Nanobody variants against a Hymenobacter gliding motility-associated protein

The target is a gliding motility-associated C-terminal domain-containing protein from Hymenobacter.

Target sequence: MTFSAPVEVRVEPALAIFIPNIFTPNHDGKNDVFELKLQYPRTFQLQVFNRWGREVFNTSTYGDFWTGSGASEGAYYYLCRYSTDCDPAEQTVKGWISLAP

Starting nanobody, numbered sequentially like the target: DVQLVESGGGLVQAGGSLRVSCAASGRTSDIDDMGWFRQAPGKEREFVAAIDLKPNNKYYADSVKGRFTISRDSAKNTVYLQMNSLKPEDTAVYYCAAFGIFPDRDKDRWKVDFYWGQGTQVTVSS

Computed backbone of the complex, before any changes:
């Protein structure tokens, strides 16, 4: 059994970071935390804000995550600054994360 | 200071369409993102959609994805929410929001300021 040539898979994913858009801190072992995944992280900072602009979580340690403990359901704004070995220039990503039951 | 004015709310039958808009005025250079939240009676205000003003990434709540489209007119500092295939569950006051991201001069961190409009009522009847 043979595959055709893998020429069309030469397009590397541009995505160096994975960011969930929802988490459900209900202790079922699935999506219980807000955790970002990086390939080859060099620097990292994550901040999370509620809809009133109040910072509810921050960390500069890759691998830390936000549990949502004590937070209401709803949308939260995240701001992440990071660099990787593949792209040492600091990148900034931002967006919204839903905290759901 | 930033002021947000919503318009375009109203009554529409289920399955119908409605477009709401939000015009920003004042210190609009301080805005990085704009978006929409909604609040039904007795419920918490929930996220609907947002758009980065640069580079124009769009974000949607799962409950509206595929039915609602957020867009902007940068010349008018205006953001639109096109709402299609409306359901009675979409009935709410729709609030425009704007977000400014600023460096914290004393820390290697960022601050976020949120600005809110007064809301526009959308009612979807069966």
């Amino acid at each position: 059994m043979t595959f055709s040539a893998p020429v069309e898979v030469r397009v590397e994913p541009a995505l160096a970071i994975f960011i969930p858009n929802i988490f459900t801190p209900n202790h079922d072992g699935k999506n219980d935390v807000f955790e970002l995944k990086l390939q080859y992280p060099r620097t990292f900072q994550l901040q999370v804000f509620n809809r009133w602009g109040r910072e509810v979580f921050n960390t500069s340690t890759y691998g830390d995550f936000w549990t949502g403990s004590g937070a209401s359901e709803g949308a939260y704004y995240y701001l992440c600054r990071y660099s990787t070995d593949c792209d040492p220039a600091e990148q900034t990503v931002k967006g919204w994360i839903s905290l759901a039951p | 200071d930033v002021q947000l004015v919503e318009s375009g709310g109203g009554l529409v039958q289920a399955g119908g369409s409605l477009r709401v808009s939000c015009a920003a005025s004042g210190r609009t250079s301080d805005i990085d993102d704009m978006g929409w939240f909604r609040q039904a009676p007795g419920k918490e205000r929930e996220f609907v959609a947002a758009i980065d003003l640069k580079p124009n990434n769009k974000y949607y709540a799962d409950s509206v994805k595929g039915r609602f489209t957020i867009s902007r007119d940068s010349a008018k500092n205006t953001v639109y929410l096109q709402m299609n295939s409306l359901k009675p569950e979409d009935t709410a006051v729709y609030y425009c929001a704007a977000f400014g991201i600023f460096p914290d001069r004393d820390k290697d961190r960022w601050k976020v300021d949120f600005y809110w409009g007064q809301g526009t009522q959308v009612t979807v009847s069966s």

All structures and effects on binding described here are computational predictions, not measurements.

1. The first variant carries D30S in CDR1 and D108N in CDR3. Binder D30 has no steady contact, while the backbone of D108 hydrogen-bonds to target R81. Predicted affinity is essentially unchanged, and the starting design remains the running best. S30 stays unengaged, and N108 forms backbone hydrogen bonds to target Q45 and R81. Such bonds need no side-chain charge, which may explain why the amide is tolerated.

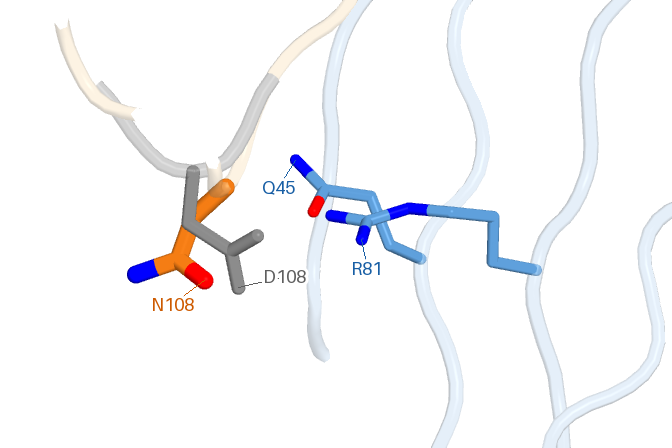
D108N beside target Q45 and R81, with the old side chain gray, the new one orange and target residues blue. Throughout, dashed lines are the polar contacts of just the one model drawn; only those that persist from model to model count as bonds in the text.

2. D52E lengthens a CDR2 residue that grazes target K94, and V112K replaces a CDR3 valine lying against target F49 and Y77. Predicted affinity falls, and the variant is dropped. No reliable binding arrangement emerges, so the new contacts are unknown. Burying a charged lysine against two aromatic rings is a plausible cost, though the glutamate may contribute.

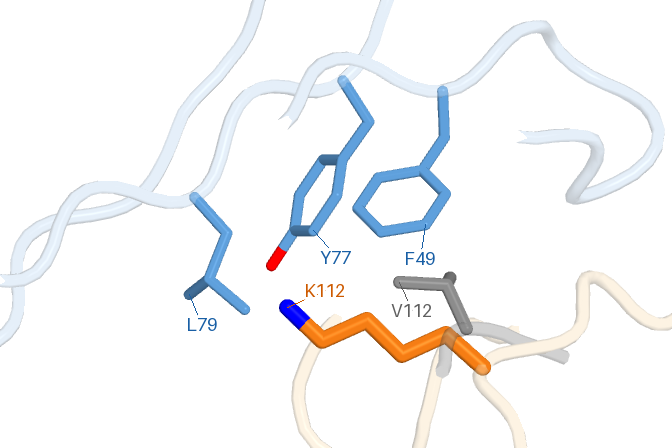
V112K, laid onto the earlier design's pose, near target F49, Y77 and L79.

3. D33Y and A50Y introduce two tyrosines. Binder D33, in CDR1, hydrogen-bonds to target Y77, rests against it and forms a salt bridge with K94; binder A50, in CDR2, touches target W96. The pair lowers predicted affinity and is set aside. The complex cannot be modelled with confidence. Losing the salt bridge could be responsible, as could forcing large rings into spaces that held small side chains.

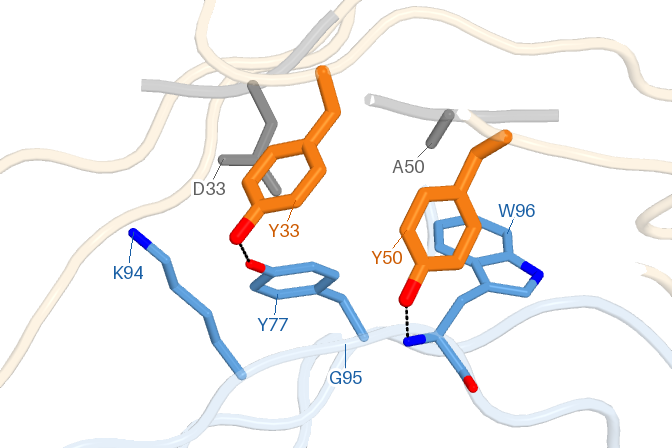
D33Y and A50Y with target Y77, K94, G95 and W96.

4. F99K and R109G both lie in CDR3, where F99 presses against target W96 and R109 pairs with target E55. Predicted affinity falls, leaving the starting design in place. The variant has no dependable pose. It gives up an aromatic contact and an ion pair at once, and either loss might be enough.

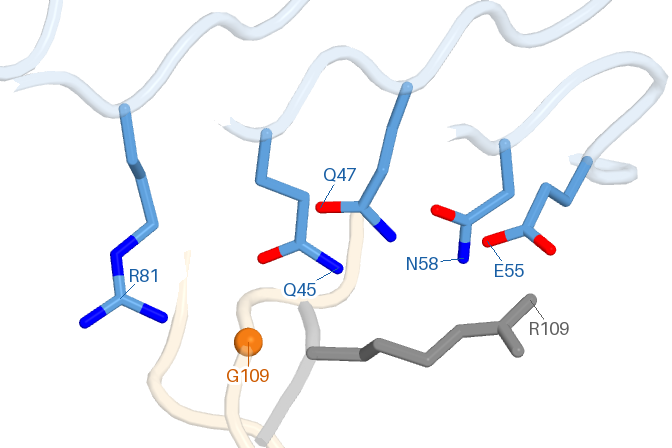
R109G amid target Q45, Q47, E55, N58 and R81.

5. D108N returns, now with W110F and V112L. The backbone of binder D108 bonds to target R81. Binder W110 covers target L79 and R81 and makes a backbone hydrogen bond to Q47, while V112 meets target F49 and Y77. Predicted affinity rises, and all three changes enter the running best. N108 and F110 preserve the old contacts, L112 rests on target F49, and binder F99 now reaches target Y77. Since D108N made little difference in variant 1, a better fit of the two hydrophobic side chains is the likelier explanation.

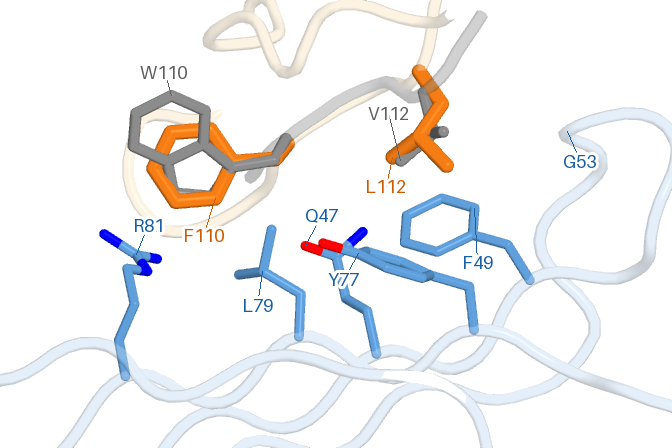
W110F and V112L with target Q47, F49, G53, Y77, L79 and R81.

6. This variant combines D52Y and Y59G in CDR2 with F114M in CDR3. In the running best, D52 forms a salt bridge with target K94. Y59 bonds to the backbone of target K94 and lies over G95 and W96, and F114 contacts the target loop at R51, W52 and G53. Predicted affinity holds about level, and the changes are not kept. G59 loses contact, but Y52 settles on target K94 and G95, and M114 touches target R51, W52 and W96. Framework contacts also rearrange. Gains and losses probably cancel, with the new tyrosine covering some of the surface the old one vacates.

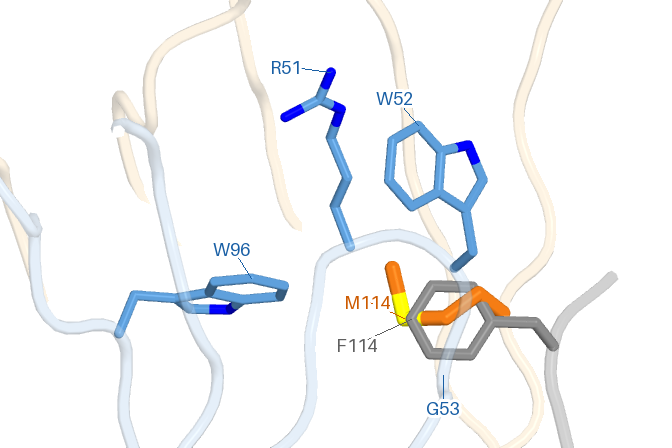
F114M beside target R51, W52, G53 and W96.

7. D52N neutralizes the aspartate paired with target K94, and P103L replaces a CDR3 proline that has no steady contact. The result is a rise in predicted affinity, and both changes are carried forward. N52 still lies against target K94, while L103 only brushes target R81. Binder N108 adds a backbone bond to target Q45, and F110 reaches target T92. The salt bridge from position 52 thus appears dispensable. Removing the proline may let CDR3 settle more closely, but the two effects cannot be separated.

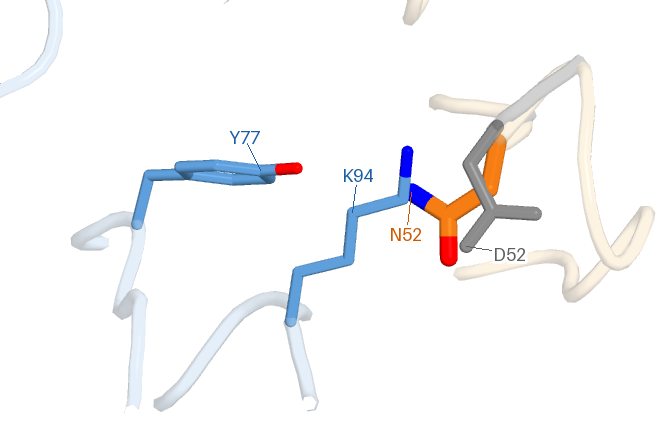
D52N near target Y77 and K94.

8. D33N, R109K and L112T are tested together. Binder D33 engages target Y77 and K94; R109 lies along target Q47 and N58 and pairs with E55; L112 sits on target F49 and G53. Predicted affinity falls sharply, and the variant is discarded. No credible pose is found. Each change looks conservative, yet they remove a negative charge, a flat guanidinium group and some hydrophobic bulk, any of which could matter.

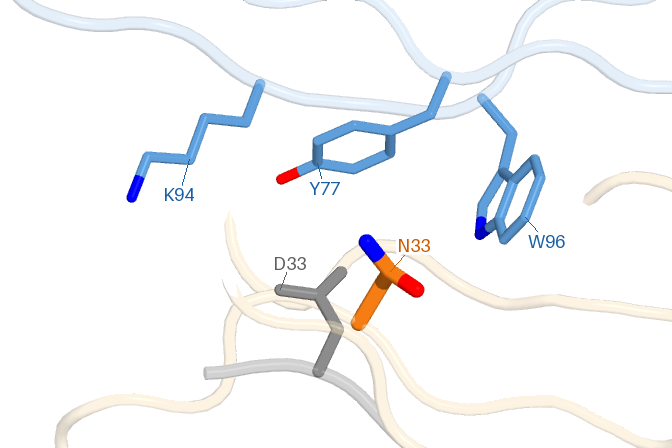
D33N with target Y77, K94 and W96.

9. I101Y enlarges a CDR3 residue touching target Y77 and L79, while F114V shrinks one that now touches only target G53. Predicted affinity rises, making this the running best. Y101 lies across target L79 and T92, and V114 meets target W52. Binder D32 gains a backbone hydrogen bond to target K94, D33 bonds to target W96, and F99 trades target Y77 for R51, although Y59 loses its bond to the target backbone. The two changes probably reseat the binder so that CDR1 engages more fully, but neither can be credited alone.

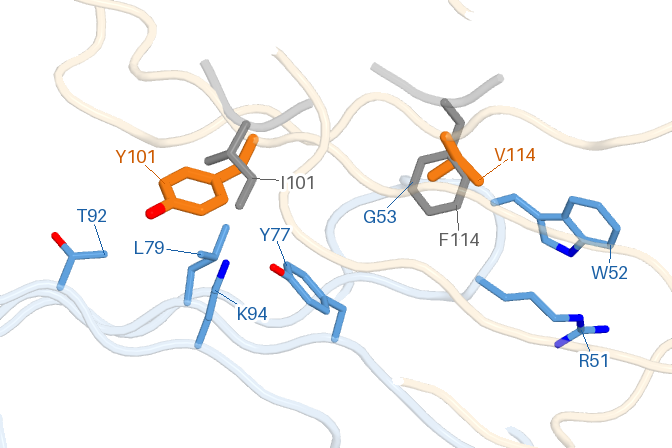
I101Y and F114V with target R51, W52, G53, Y77, L79, T92 and K94.

10. Y101F removes the hydroxyl from the ring lying on target L79 and T92. L112S replaces the leucine that now contacts target F49, G53 and Y77. With these changes predicted affinity falls, and neither is retained. F101 leaves target T92 for F49 and Y77, keeping L79. S112 hydrogen-bonds to the backbone of target G53 but no longer reaches Y77. Binder D32, D33 and N52 each lose an interaction with target K94, and the new hydrogen bond seems too little to repay these losses.

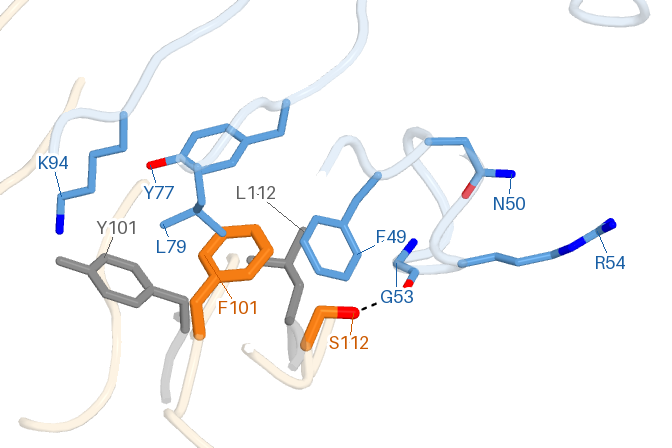
L112S and Y101F with target F49, G53, Y77, L79 and K94.

11. Y101F is now paired with Y59T, so the changes affect the tyrosine on target L79 and T92 and the one on target G95 and W96. Predicted affinity again falls, and variant 9 stands. T59 touches only target W96. F101 shifts toward target F49 and Y77 as before, and although it also touches K94, the same interactions of binder D32, D33 and N52 with that lysine disappear. The repetition suggests that the hydroxyl helps position the ring, with consequences for its neighbors.

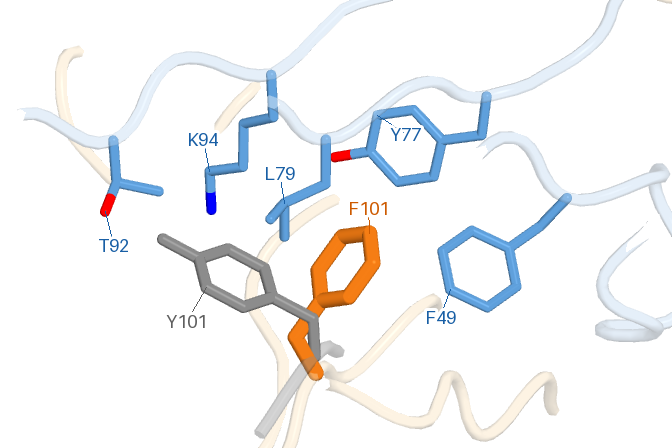
Y101F among target F49, Y77, L79, T92 and K94.

12. D32N, Y101G and V114A remove a charge and trim two side chains. Binder D32 holds target K94 through a salt bridge and a backbone hydrogen bond, Y101 covers target L79 and T92, and V114 touches target W52. A large fall in predicted affinity rules the variant out. N32 merely rests against target K94 and G101 makes no steady contact, though A114 still reaches target W52. Binder D33 and K54 also lose their bonds to target K94. Losing both the ring and the polar network around that lysine probably accounts for much of the fall.

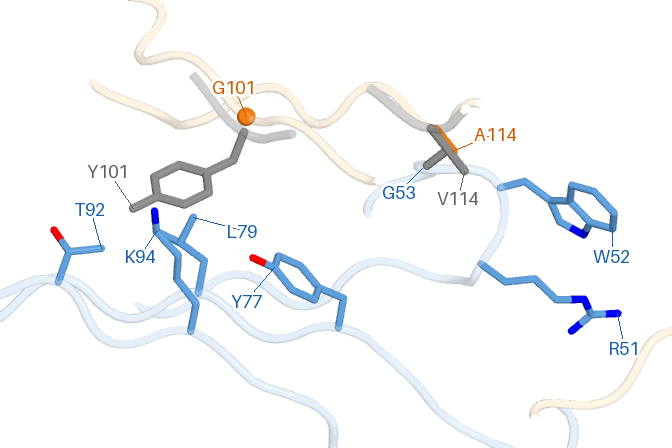
V114A and Y101G with target R51, W52, G53, Y77, L79, T92 and K94.

13. F99D puts an acid in place of the ring between target R51 and W96. R109K alters the residue that spans target Q47 and N58 and pairs with E55. Predicted affinity drops steeply, and the running best is unchanged. The binder cannot be placed reliably. Aspartate would be costly to bury against tryptophan, and lysine may not reproduce the broad contact of arginine. R109K also appears in variant 8, but is isolated in neither.

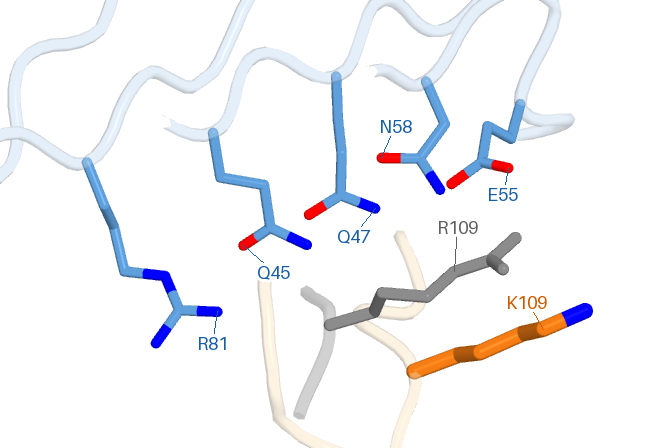
R109K, laid onto the earlier design's pose, near target Q45, Q47, E55, N58 and R81.

14. Y59R and V114A change the residues resting on target G95 and W96 and on target W52, respectively. Predicted affinity falls a long way, and both are rejected. The pose shifts: R59 meets target N21, A114 loses contact, and the salt bridge from framework E44 to target R51 breaks. Since glycine at 59 is tolerated in the setting of variant 6, the trouble may lie in adding a long, charged side chain while also weakening the contact at 114.

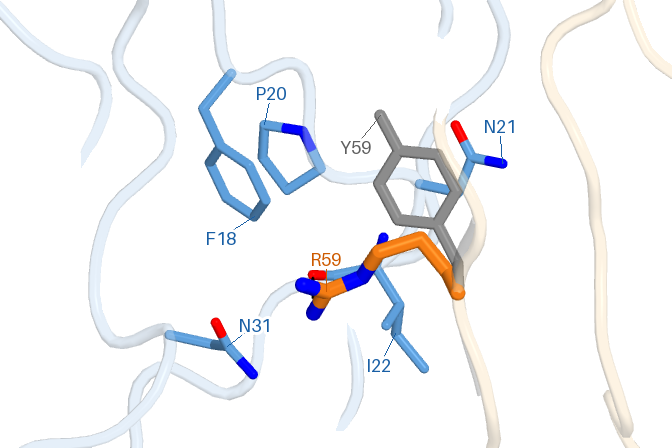
Y59R, with the old binder laid onto the new pose, near target F18, P20, N21, I22 and N31.

15. Y101N, N108Y and F110P all alter CDR3. Binder Y101 and F110 share target L79 and T92, with F110 also lying on R81 and bonding through its backbone to Q47. Binder N108 hydrogen-bonds to target Q45 and R81. Predicted affinity is much lower, so the variant goes no further. P110 keeps most of the old contacts, but N101 and Y108 only skim the target, and binder D32, D33 and N52 again lose interactions with target K94. The likely cost is reduced hydrophobic cover together with the missing hydrogen bonds.

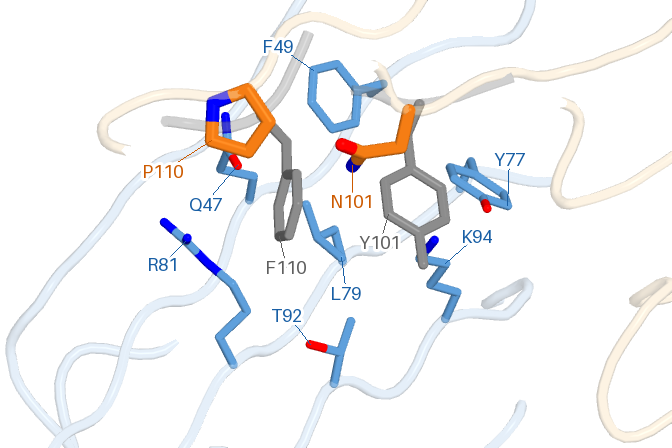
F110P and Y101N with target Q47, F49, L79, R81, T92 and K94.

16. N56G changes a CDR2 residue with no steady contact, and F99I replaces the ring on target R51 and W96. Predicted affinity falls, and the pair is not adopted. G56 remains unengaged, while I99 keeps target W96 and exchanges R51 for Y77. A flat ring may suit the neighboring arginine and tryptophan better than a branched chain does, although glycine could also loosen CDR2.

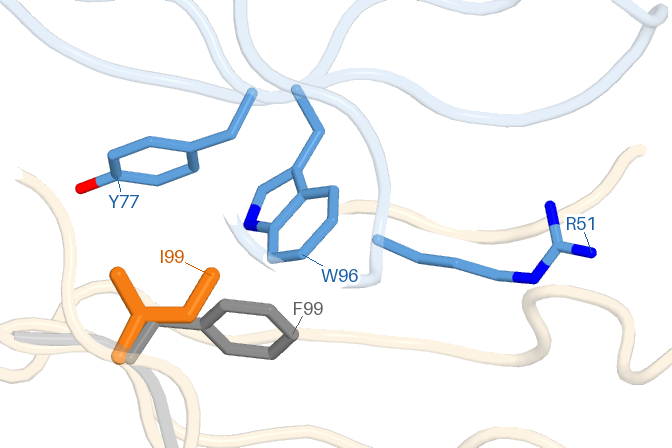
F99I with target R51, Y77 and W96.

17. The changes here are Y59K, N108R and L112N. Binder Y59 lies on target G95 and W96, N108 bonds to target Q45 and R81, and L112 nestles against target F49, G53 and Y77. The variant suffers a steep fall in predicted affinity and is dropped. Its pose is too uncertain to show contacts. Plausibly, the new positive charges are repelled by target K94 and R81, and asparagine suits the aromatic patch poorly.

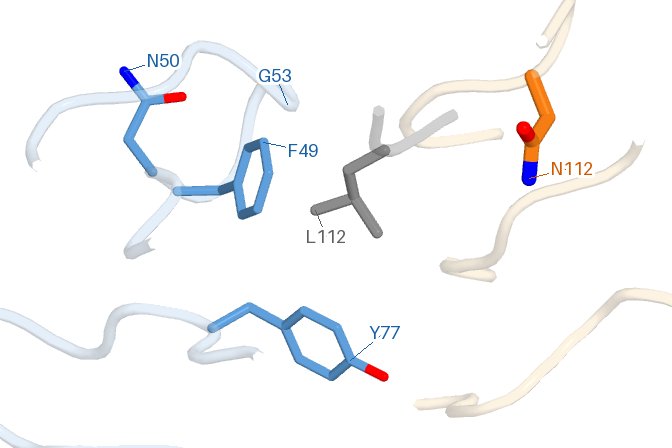
L112N, laid onto the earlier design's pose, near target F49, N50, G53 and Y77.

18. N52L replaces the amide beside target K94, and F110E replaces the ring on target L79, R81 and T92. Predicted affinity falls, and the running best stays as it is. L52 touches target K94 and G95. E110 forms a salt bridge with target R81 and retains L79 and the backbone bond to Q47, but loses T92. Hydrogen bonds from binder N108 to target R81 and from D33 to target W96 also disappear. The new ion pair probably fails to replace the ring's packing, though the leucine may share the cost.

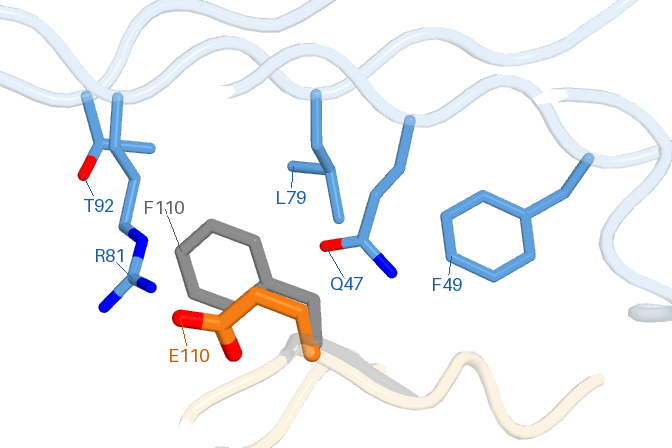
F110E with target Q47, F49, L79, R81 and T92.

The best design overall is variant 9, which carries D52N, I101Y, P103L, D108N, W110F, V112L and F114V. Its predicted affinity is far above that of the starting nanobody, and its interface is modelled with confidence.

Final sequence: DVQLVESGGGLVQAGGSLRVSCAASGRTSDIDDMGWFRQAPGKEREFVAAINLKPNNKYYADSVKGRFTISRDSAKNTVYLQMNSLKPEDTAVYYCAAFGYFLDRDKNRFKLDVYWGQGTQVTVSS

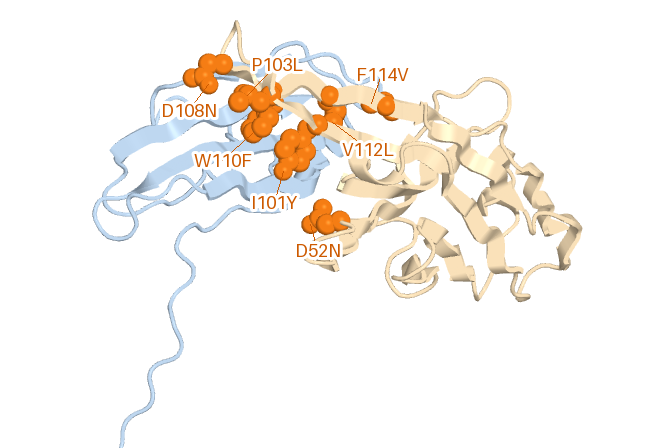
The whole final complex, with the target pale blue, the binder pale orange and the side chains that differ from the start as orange spheres.

Against this target, the predictions favor hydrophobic cover over the strands, bordered by specific polar contacts. Target W96 is enclosed by binder F37, F47, A50, Y59 and F99, with an aromatic ring apparently preferred at 99. Target L79 and T92 are best served by tyrosine at binder position 101 and phenylalanine at 110. The patch at target F49, G53 and Y77 suits leucine at 112, and valine is enough at 114 beside target W52.

Among the polar contacts, the predictions favor keeping binder D32 and D33 at target K94, R109 at target E55 and framework E44 at target R51. Neutral asparagine serves at binder positions 52 and 108. They disfavor charged or polar replacements at 99, 110 and 112, a positive charge at 59, and loss of the ring or hydroxyl at 101. Because every variant combines changes, these preferences for individual positions remain inferences.